The binder covers a patch of YncA, an L-amino acid N-acyltransferase from Halogranum amylolyticum, where helix, strands and loops come together. Charged side chains mingle there with aromatic and aliphatic ones.

Target sequence: MSASTVCTPVDDGIRPGSGLSPADRSQATGEAGEQVSILPLTDDDVGSLVSMYRDYAPEDRSMGLPPVDEREIRAWVGRLHERGTGFVAWLGDDIVAHAGFVPRKGDDAEFFIYVHRRAQGRGLGTELTRHVCREAAAGLDALVLYVARDNDAALAVFRKAGFTVTDRQPLDFEMYLSLTPMASPESSPASIRS

Starting sequence of the 84-residue minibinder: MLTKEQEEYAKKVQKEADKIIKELGLKVPKGVEIYPTFEDDKLVLKMKLKEDNEYPSWVKADRILVKIKEELKEKYGIEVYLAN

Predicted complex (target, then binder):
């Protein structure tokens, strides 16, 4: 099965050829103009994914994830890969983002996304979120996620993708996105509250 | 198999983990138990399903697991590892 989509970053007019967010004015990117490819995670890609997480900035960890220790990274990645559906973003030979969903009881799944700092601020988070949402819609009715209350960048990405807060927990927000077509308010999940 | 000493220590660590969960208001997903045990003489923190057909919020559960690990070290000097 071939990769589902070569994803072109969203163009917001700030950096030609990338379509990434306003923060994408990186001067150090010899990779400027190089396309980011979004592909399903395969077994052969796990090593590259672990390498990305080993280099993940400590300041970007959310409630301890990704883990710091390589054994813990491998175990964690393995659980995500075994239990869920994952996608990775490639910049050249390096994985720079990982996102996907893990089914929950019923017809929803828990969404996750991690973007390496070298690829942050380029619209990739938004683009990868939309890609995963499109893939999830083929078989799921909704996505749920948990995001740290102080992670404004992630909150903005998720709100832009249509997620809304449904629960305010001490350390994080629970957010929800319906993946079913919306024709009227009576078609929405009326039981979802924030 | 755990030794008797390992079982007693794991119970102690469980009590401290339960305090952390309560004090921070951590919301452990339904259908999951988080518990300390030993693997290869190392204290590890693990998750198990309460029932075979549970589909919990695994990403959320992993976040809580790591948060408990960090708090055990910070508050009680207890080093735990996450299971492979």
């Amino acid at each position: 099965m071939s990769a589902s989509t070569v994803c072109t970053p969203v163009d917001d007019g700030i950096r030609p050829g990338s379509g990434l967010s306003p923060a994408d004015r990186s001067q150090a990117t010899g990779e400027a103009g190089e396309q980011v490819s979004i592909l399903p995670l395969t077994d052969d890609d796990v090593g590259s994914l672990v390498s990305m997480y080993r280099d993940y900035a400590p300041e970007d960890r959310s409630m301890g994830l990704p883990p710091v220790d390589e054994r813990e990274i491998r175990a964690w990645v393995g659980r995500l890969h075994e239990r869920g559906t994952g996608f990775v973003a490639w910049l050249g030979d390096d994985i720079v983002a990982h996102a996907g969903f893990v089914p929950r009881k019923g017809d929803d799944a828990e969404f996750f996304i991690y973007v390496h700092r070298r690829a942050q601020g380029r619209g990739l988070g938004t683009e990868l979120t939309r890609h995963v949402c499109r893939e999830a819609a083929a078989g799921l009715d909704a996505l749920v996620l948990y995001v740290a209350r102080d992670n404004d960048a992630a909150l903005a990405v998720f709100r832009k993708a249509g997620f809304t807060v449904t629960d305010r927990q001490p350390l994080d927000f629970e957010m929800y996105l319906s993946l079913t077509p919306m024709a009227s308010p009576e078609s929405s999940p009326a039981s979802i509250r924030s | 198999m755990l030794t008797k000493e390992q079982e007693e220590y794991a119970k102690k660590v469980q009590k401290e983990a339960d305090k952390i969960i309560k004090e921070l208001g951590l919301k452990v997903p339904k259908g999951v138990e988080i518990y300390p045990t030993f693997e290869d003489d190392k204290l590890v923190l693990k998750m198990k399903l309460k029932e075979d057909n549970e589909y919990p919020s695994w990403v959320k559960a992993d976040r809580i697991l790591v948060k408990i690990k960090e708090e055990l070290k910070e508050k009680y000097g207890i080093e735990v590892y996450l299971a492979n």

All structures and outcomes here come from calculation, with none measured in the laboratory. Each design puts a mutation into the parent sequence, the best binder so far, and is compared with it.

## Design 1: D62Q

What happens when D62Q replaces an acid with an amide in the binder's second helix?

Prediction: The design ranks worse and is set aside. Asp62 lies against the target's Trp76 and forms a salt bridge with its Arg79. Glutamine gives up both for a contact with target Leu65, apparently a poor exchange.

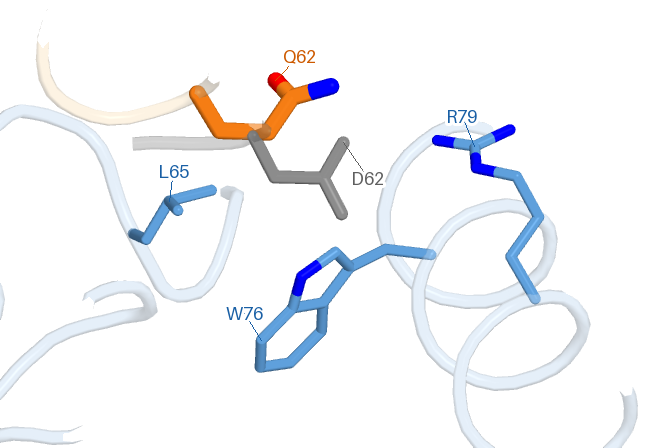
D62Q near target Leu65, Trp76 and Arg79, with the old side chain gray, the new one orange and target residues blue. Throughout, dashed lines are the polar contacts of just the one model drawn; the text counts only contacts that most of the models share.

## Design 2: L26F

How does a binder loop respond to the aromatic ring of L26F?

Prediction: Predicted affinity decreases, so leucine stays. Phenylalanine keeps leucine's contact with target Leu171 and adds target Met63, but the binder's Arg63 loses touch with target Tyr146. The ring may be too bulky to fit without disturbing other contacts.

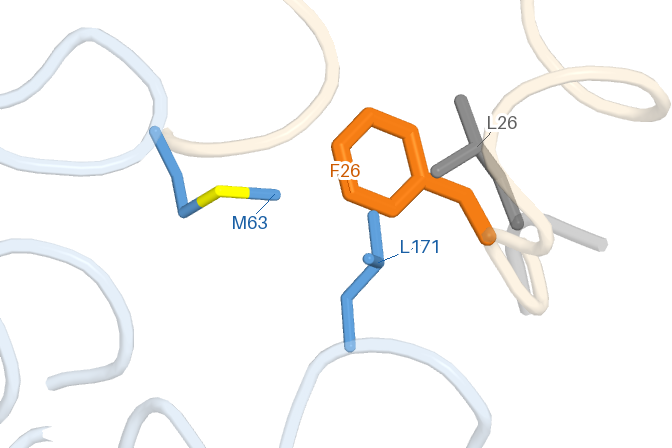
L26F beside target Met63 and Leu171.

## Design 3: K60H

What does K60H do in the second helix?

Prediction: This design scores above the parent sequence and takes its place. Like lysine, histidine touches target Tyr146 and hydrogen-bonds to Gln169 and, through its backbone, to Glu110. The salt bridge to target Asp172 becomes a plain contact. Elsewhere, binder Ser57, Val59 and Lys67 gain contacts, so the benefit may lie in how the whole segment settles.

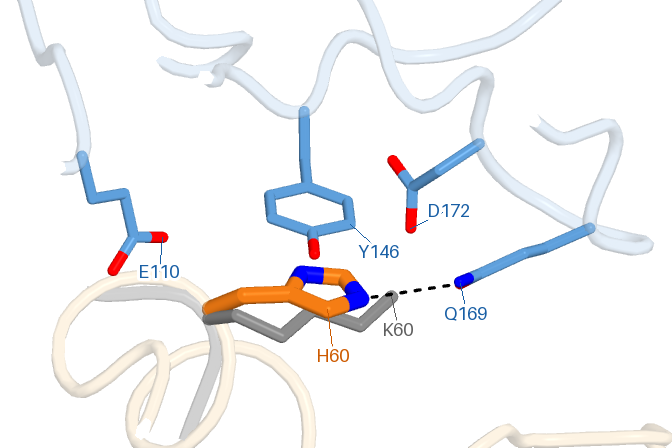
K60H among target Glu110, Tyr146, Gln169 and Asp172.

## Design 4: Y55A

Does it matter if Y55A strips a ring from the loop before that helix?

Prediction: The ranking hardly moves, and tyrosine is retained. Alanine still touches target Arg104 and Lys105 and keeps the backbone hydrogen bond to Lys105. The main chain seems to do most of the work here.

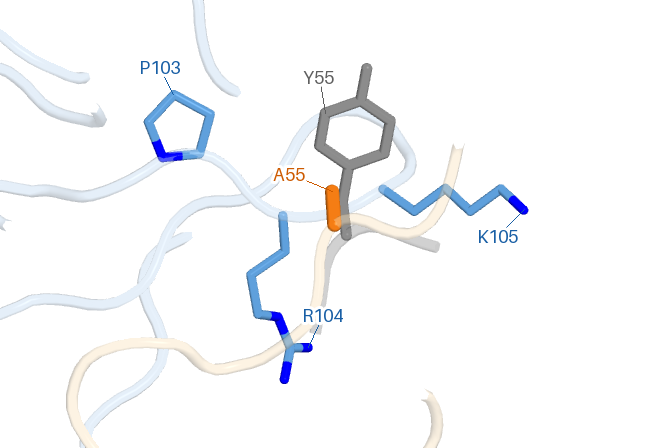
Y55A alongside target Pro103, Arg104 and Lys105.

## Design 5: V66F

What follows when V66F enlarges a hydrophobic side chain in the second helix?

Prediction: The binder is more likely to bind, by the model, and Phe66 joins His60 in the parent sequence. Valine reaches target Gly64 and Leu65, while phenylalanine extends to Pro67 and Glu72 as well. Binder Lys67 also gains a backbone hydrogen bond to target Met63. Fuller coverage of this loop probably outweighs the losses, which include the hydrogen bond from His60 to target Gln169.

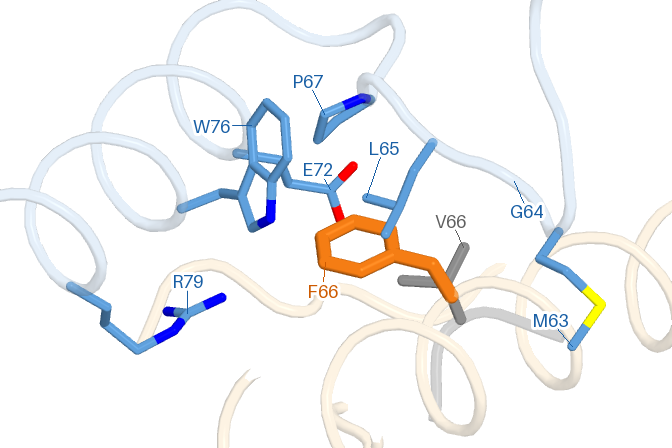
V66F with target Gly64, Leu65, Pro67 and Glu72.

## Design 6: I64Y

How does I64Y fare, two residues back along the helix?

Prediction: It scores below the parent sequence and is dropped. Isoleucine only grazes target Met63, whereas tyrosine rests against it. However, binder Leu24 loses target Leu171, and the loop around binder Tyr55 trades contact with target Arg104 for backbone hydrogen bonds to Lys105. This rearrangement may cost more than the ring gains.

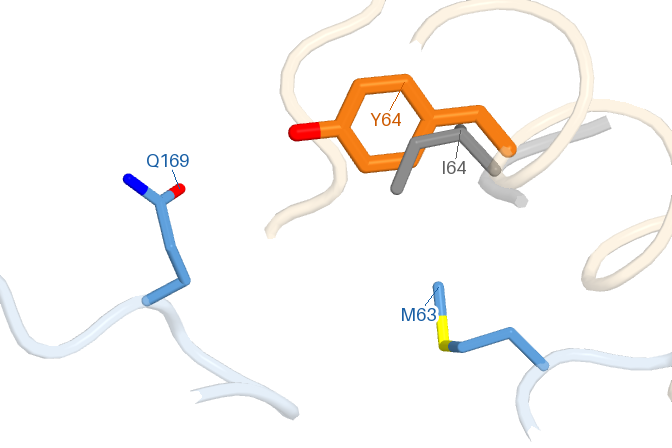
I64Y near target Met63 and Gln169.

## Design 7: L26M

What about a flexible, sulfur-containing loop residue, with L26M?

Prediction: Predicted affinity is about the same, and the parent sequence stands. Leu26 now only brushes target Met63 and Leu171. Methionine makes fuller contact with Leu171, to no evident benefit.

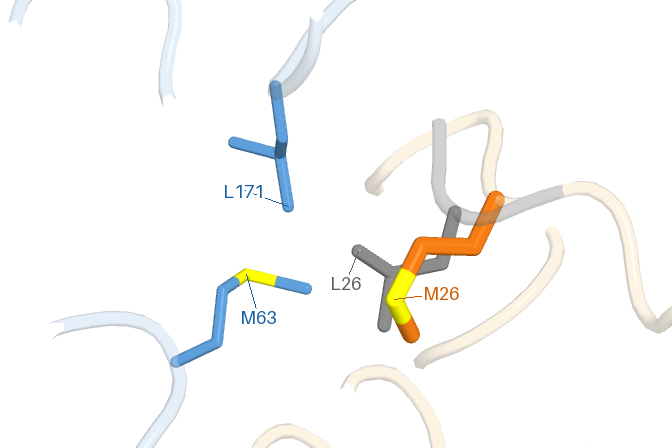
L26M beside target Met63 and Leu171.

## Design 8: H60R

What is the effect of a long, basic side chain in the helix, with H60R?

Prediction: The design ranks level with the parent sequence, so histidine remains. Both residues touch target Tyr146 and bond to Glu110 through the backbone. Arginine adds a hydrogen bond to Tyr146, which seems to count for little.

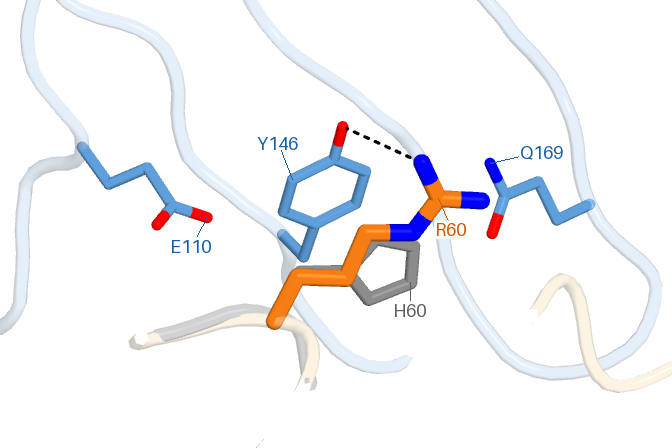
H60R with target Glu110, Tyr146 and Gln169.

## Design 9: S57E

Does S57E, a new negative charge just before the helix, make a difference?

Prediction: The score is essentially unchanged, and serine stays. Its hydrogen bond to target Arg104 gives way to a salt bridge, and glutamate also bonds to target Tyr146. Yet the acid sits close to the target's Glu110, and repulsion may cancel those gains.

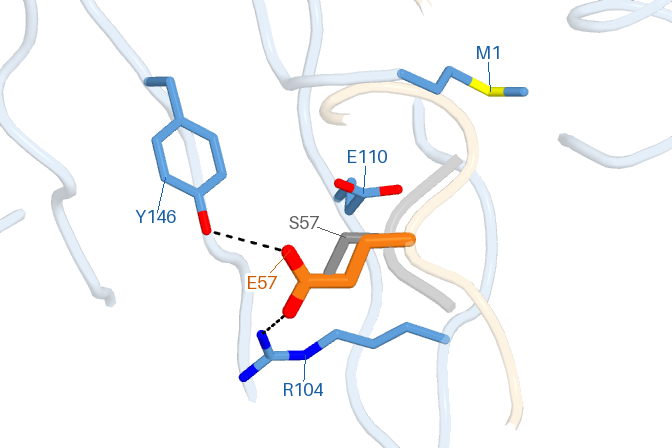
S57E among target Arg104, Glu110 and Tyr146.

## Design 10: H60K

What if H60K restores the original lysine, with Phe66 now present?

Prediction: The two rank about equally, and histidine is kept. Lysine recovers the hydrogen bond to target Gln169 and the salt bridge to Asp172. Histidine's earlier advantage thus seems to depend on the surrounding sequence, and the contacts do not clearly explain why.

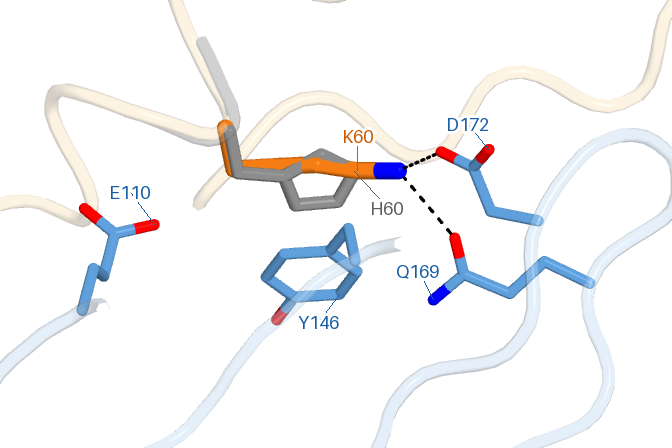
H60K with target Glu110, Tyr146, Gln169 and Asp172.

## Design 11: R63Y

Where does R63Y, in the middle of the helix, leave the binder?

Prediction: It is less likely to bind, by the model, so arginine stays. Both side chains lie against target Met63, Leu65 and Tyr146. Tyrosine also touches target Asp172 but cannot form arginine's salt bridge with it, which suggests that the positive charge matters.

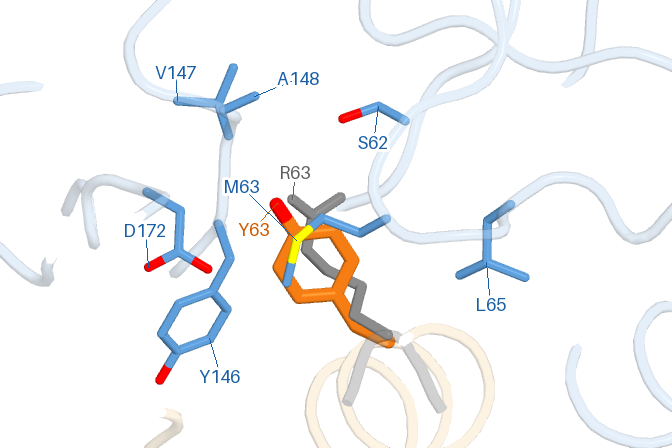
R63Y among target Met63, Leu65, Tyr146 and Asp172.

## Design 12: A83N

What does the polar mutation A83N do near the binder's C-terminus?

Prediction: Predicted affinity holds steady, and the mutation is not adopted. Alanine touches target Arg71 and Glu72, and asparagine only Arg71. A new backbone hydrogen bond from binder Asn84 to target Arg79 may make up the difference.

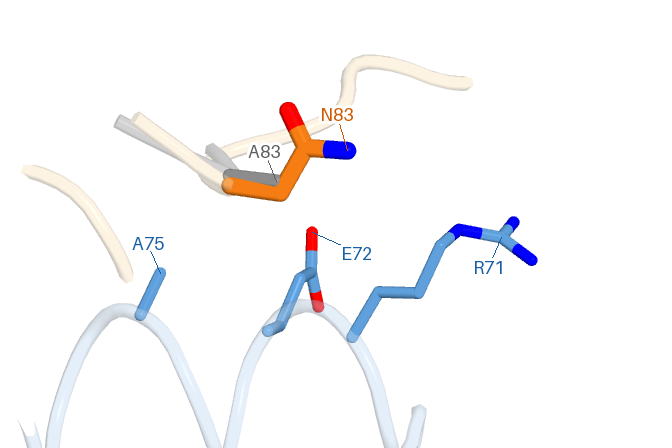
A83N near target Arg71, Glu72 and Ala75.

## Design 13: K42D

How does K42D, a charge reversal in the binder's second strand, rank?

Prediction: It ranks much like the parent sequence, which is retained. Lys42 sits near the like charge of target Arg71, and aspartate turns that pairing into a salt bridge. Perhaps water screens these charges enough that neither arrangement matters much.

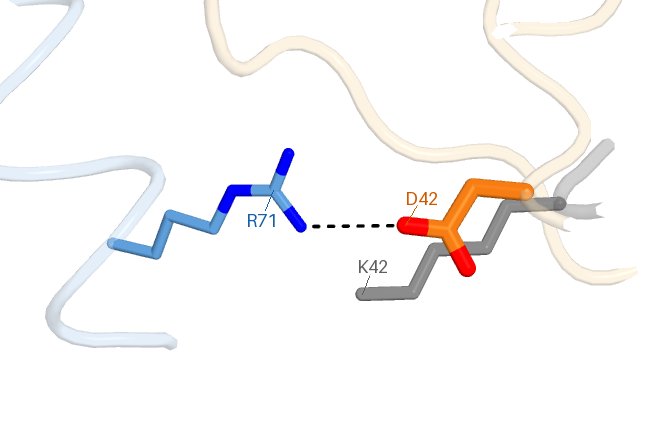
K42D opposite target Arg71.

## Design 14: W58Y

What comes of a smaller aromatic at the start of the helix, with W58Y?

Prediction: There is no clear change in score, and tryptophan remains. Tyrosine keeps the contact with target Arg83 and the backbone hydrogen bond to Glu110, but no longer reaches Val102. That contact appears dispensable.

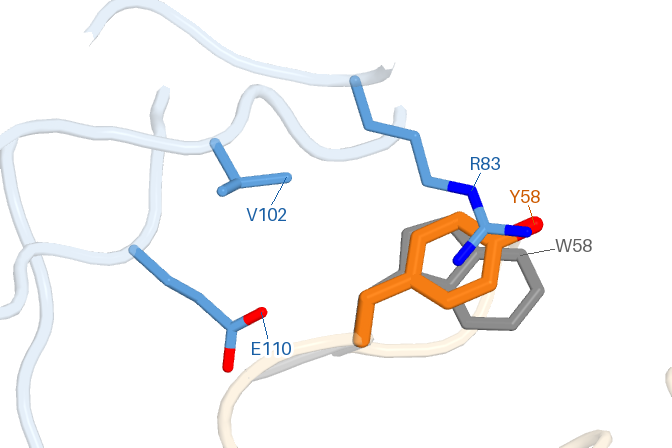
W58Y with target Arg83, Val102 and Glu110.

## Design 15: L26K

And if L26K puts a positive charge in the loop?

Prediction: The design ranks far worse and is discarded. Lysine leaves leucine's place near target Met63 and Leu171 and only skims Gln169. Binder Leu24 loses target Leu171, Lys27 its salt bridge to target Asp167, and Trp58 its backbone bond to target Glu110. A charge in this hydrophobic spot plausibly unsettles the wider interface.

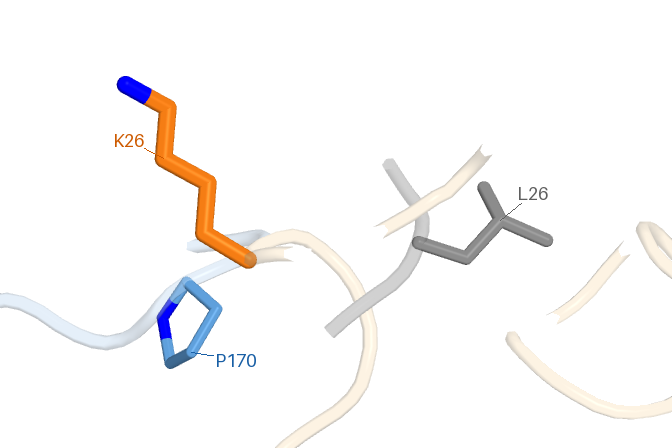
L26K near target Pro170, with the old binder superimposed on the new pose.

## Design 16: D62Y

What happens when D62Y swaps the helix's aspartate for an aromatic residue?

Prediction: Binding is about as likely as before, by the model, and aspartate stays. Tyrosine preserves the contact with target Trp76 and replaces the Arg79 salt bridge with packing and a hydrogen bond. Glutamine lost both partners, so engaging them seems to matter more than carrying a charge.

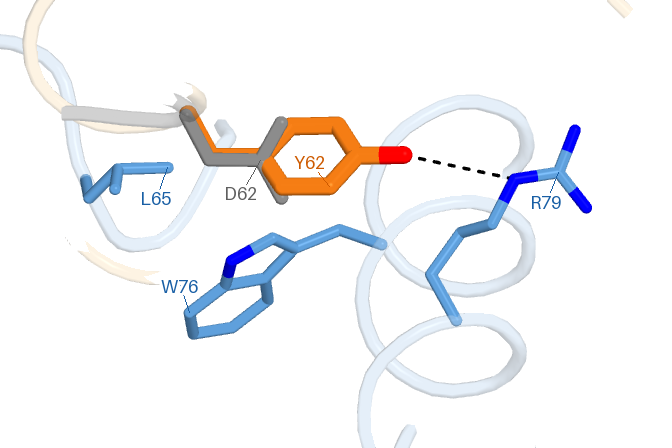
D62Y with target Leu65, Trp76 and Arg79.

## Design 17: L82M

Does L82M, in the C-terminal loop, shift the ranking?

Prediction: It scores on a par with the parent sequence and is not carried forward. Methionine still touches target Glu72 and adds Ala75, but leucine's backbone hydrogen bond to Glu72 is lost. The trade looks roughly even.

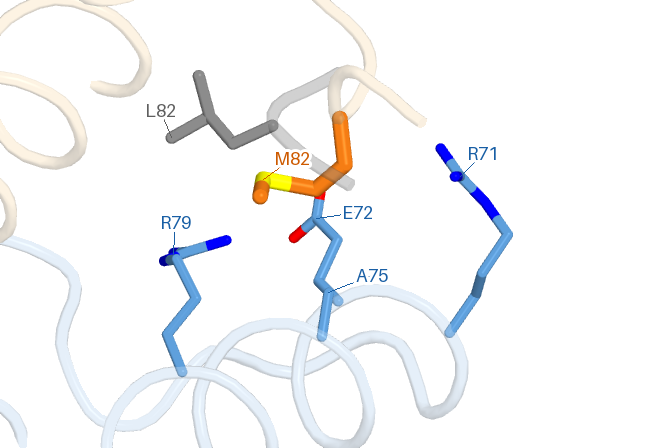
L82M near target Arg71, Glu72, Ala75 and Arg79.

## The final design

The best design is K60H+V66F. It ranks far better than the starting sequence, and its interface is predicted with confidence.

Final sequence: MLTKEQEEYAKKVQKEADKIIKELGLKVPKGVEIYPTFEDDKLVLKMKLKEDNEYPSWVHADRILFKIKEELKEKYGIEVYLAN

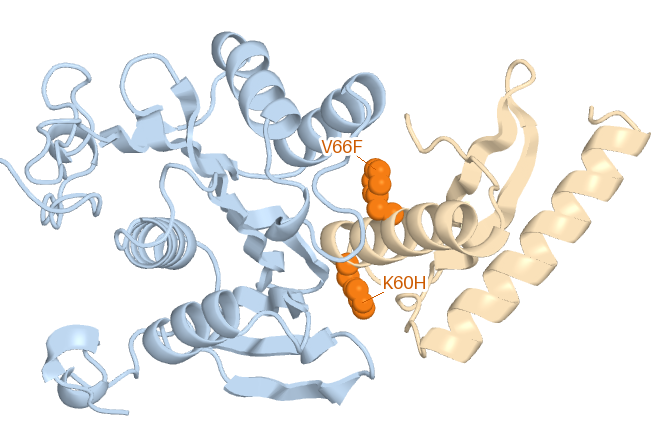
The whole final complex, with the target pale blue, the binder pale orange and the side chains that differ from the start as orange spheres.

What does this target want from a binder? The predictions favor an interface carried by the second helix, with the backbone of binder residues 58 to 60 hydrogen-bonded to target Glu110. They favor a large hydrophobic ring at binder position 66, over the target loop from Gly64 to Pro67, and arginine at 63, paired with target Asp172. Position 62 does best with a side chain that engages target Trp76 and Arg79, as aspartate and tyrosine do. At 60, histidine, lysine and arginine serve about equally once Phe66 is present.

Binder position 26, near target Leu171, suits leucine or methionine, while positions 42, 55, 57, 58, 82 and 83 tolerate the mutations tried. The predictions argue against phenylalanine and especially lysine at 26, glutamine at 62, and tyrosine at 63 or 64. An added salt bridge or hydrogen bond does not by itself assure higher predicted affinity on this surface.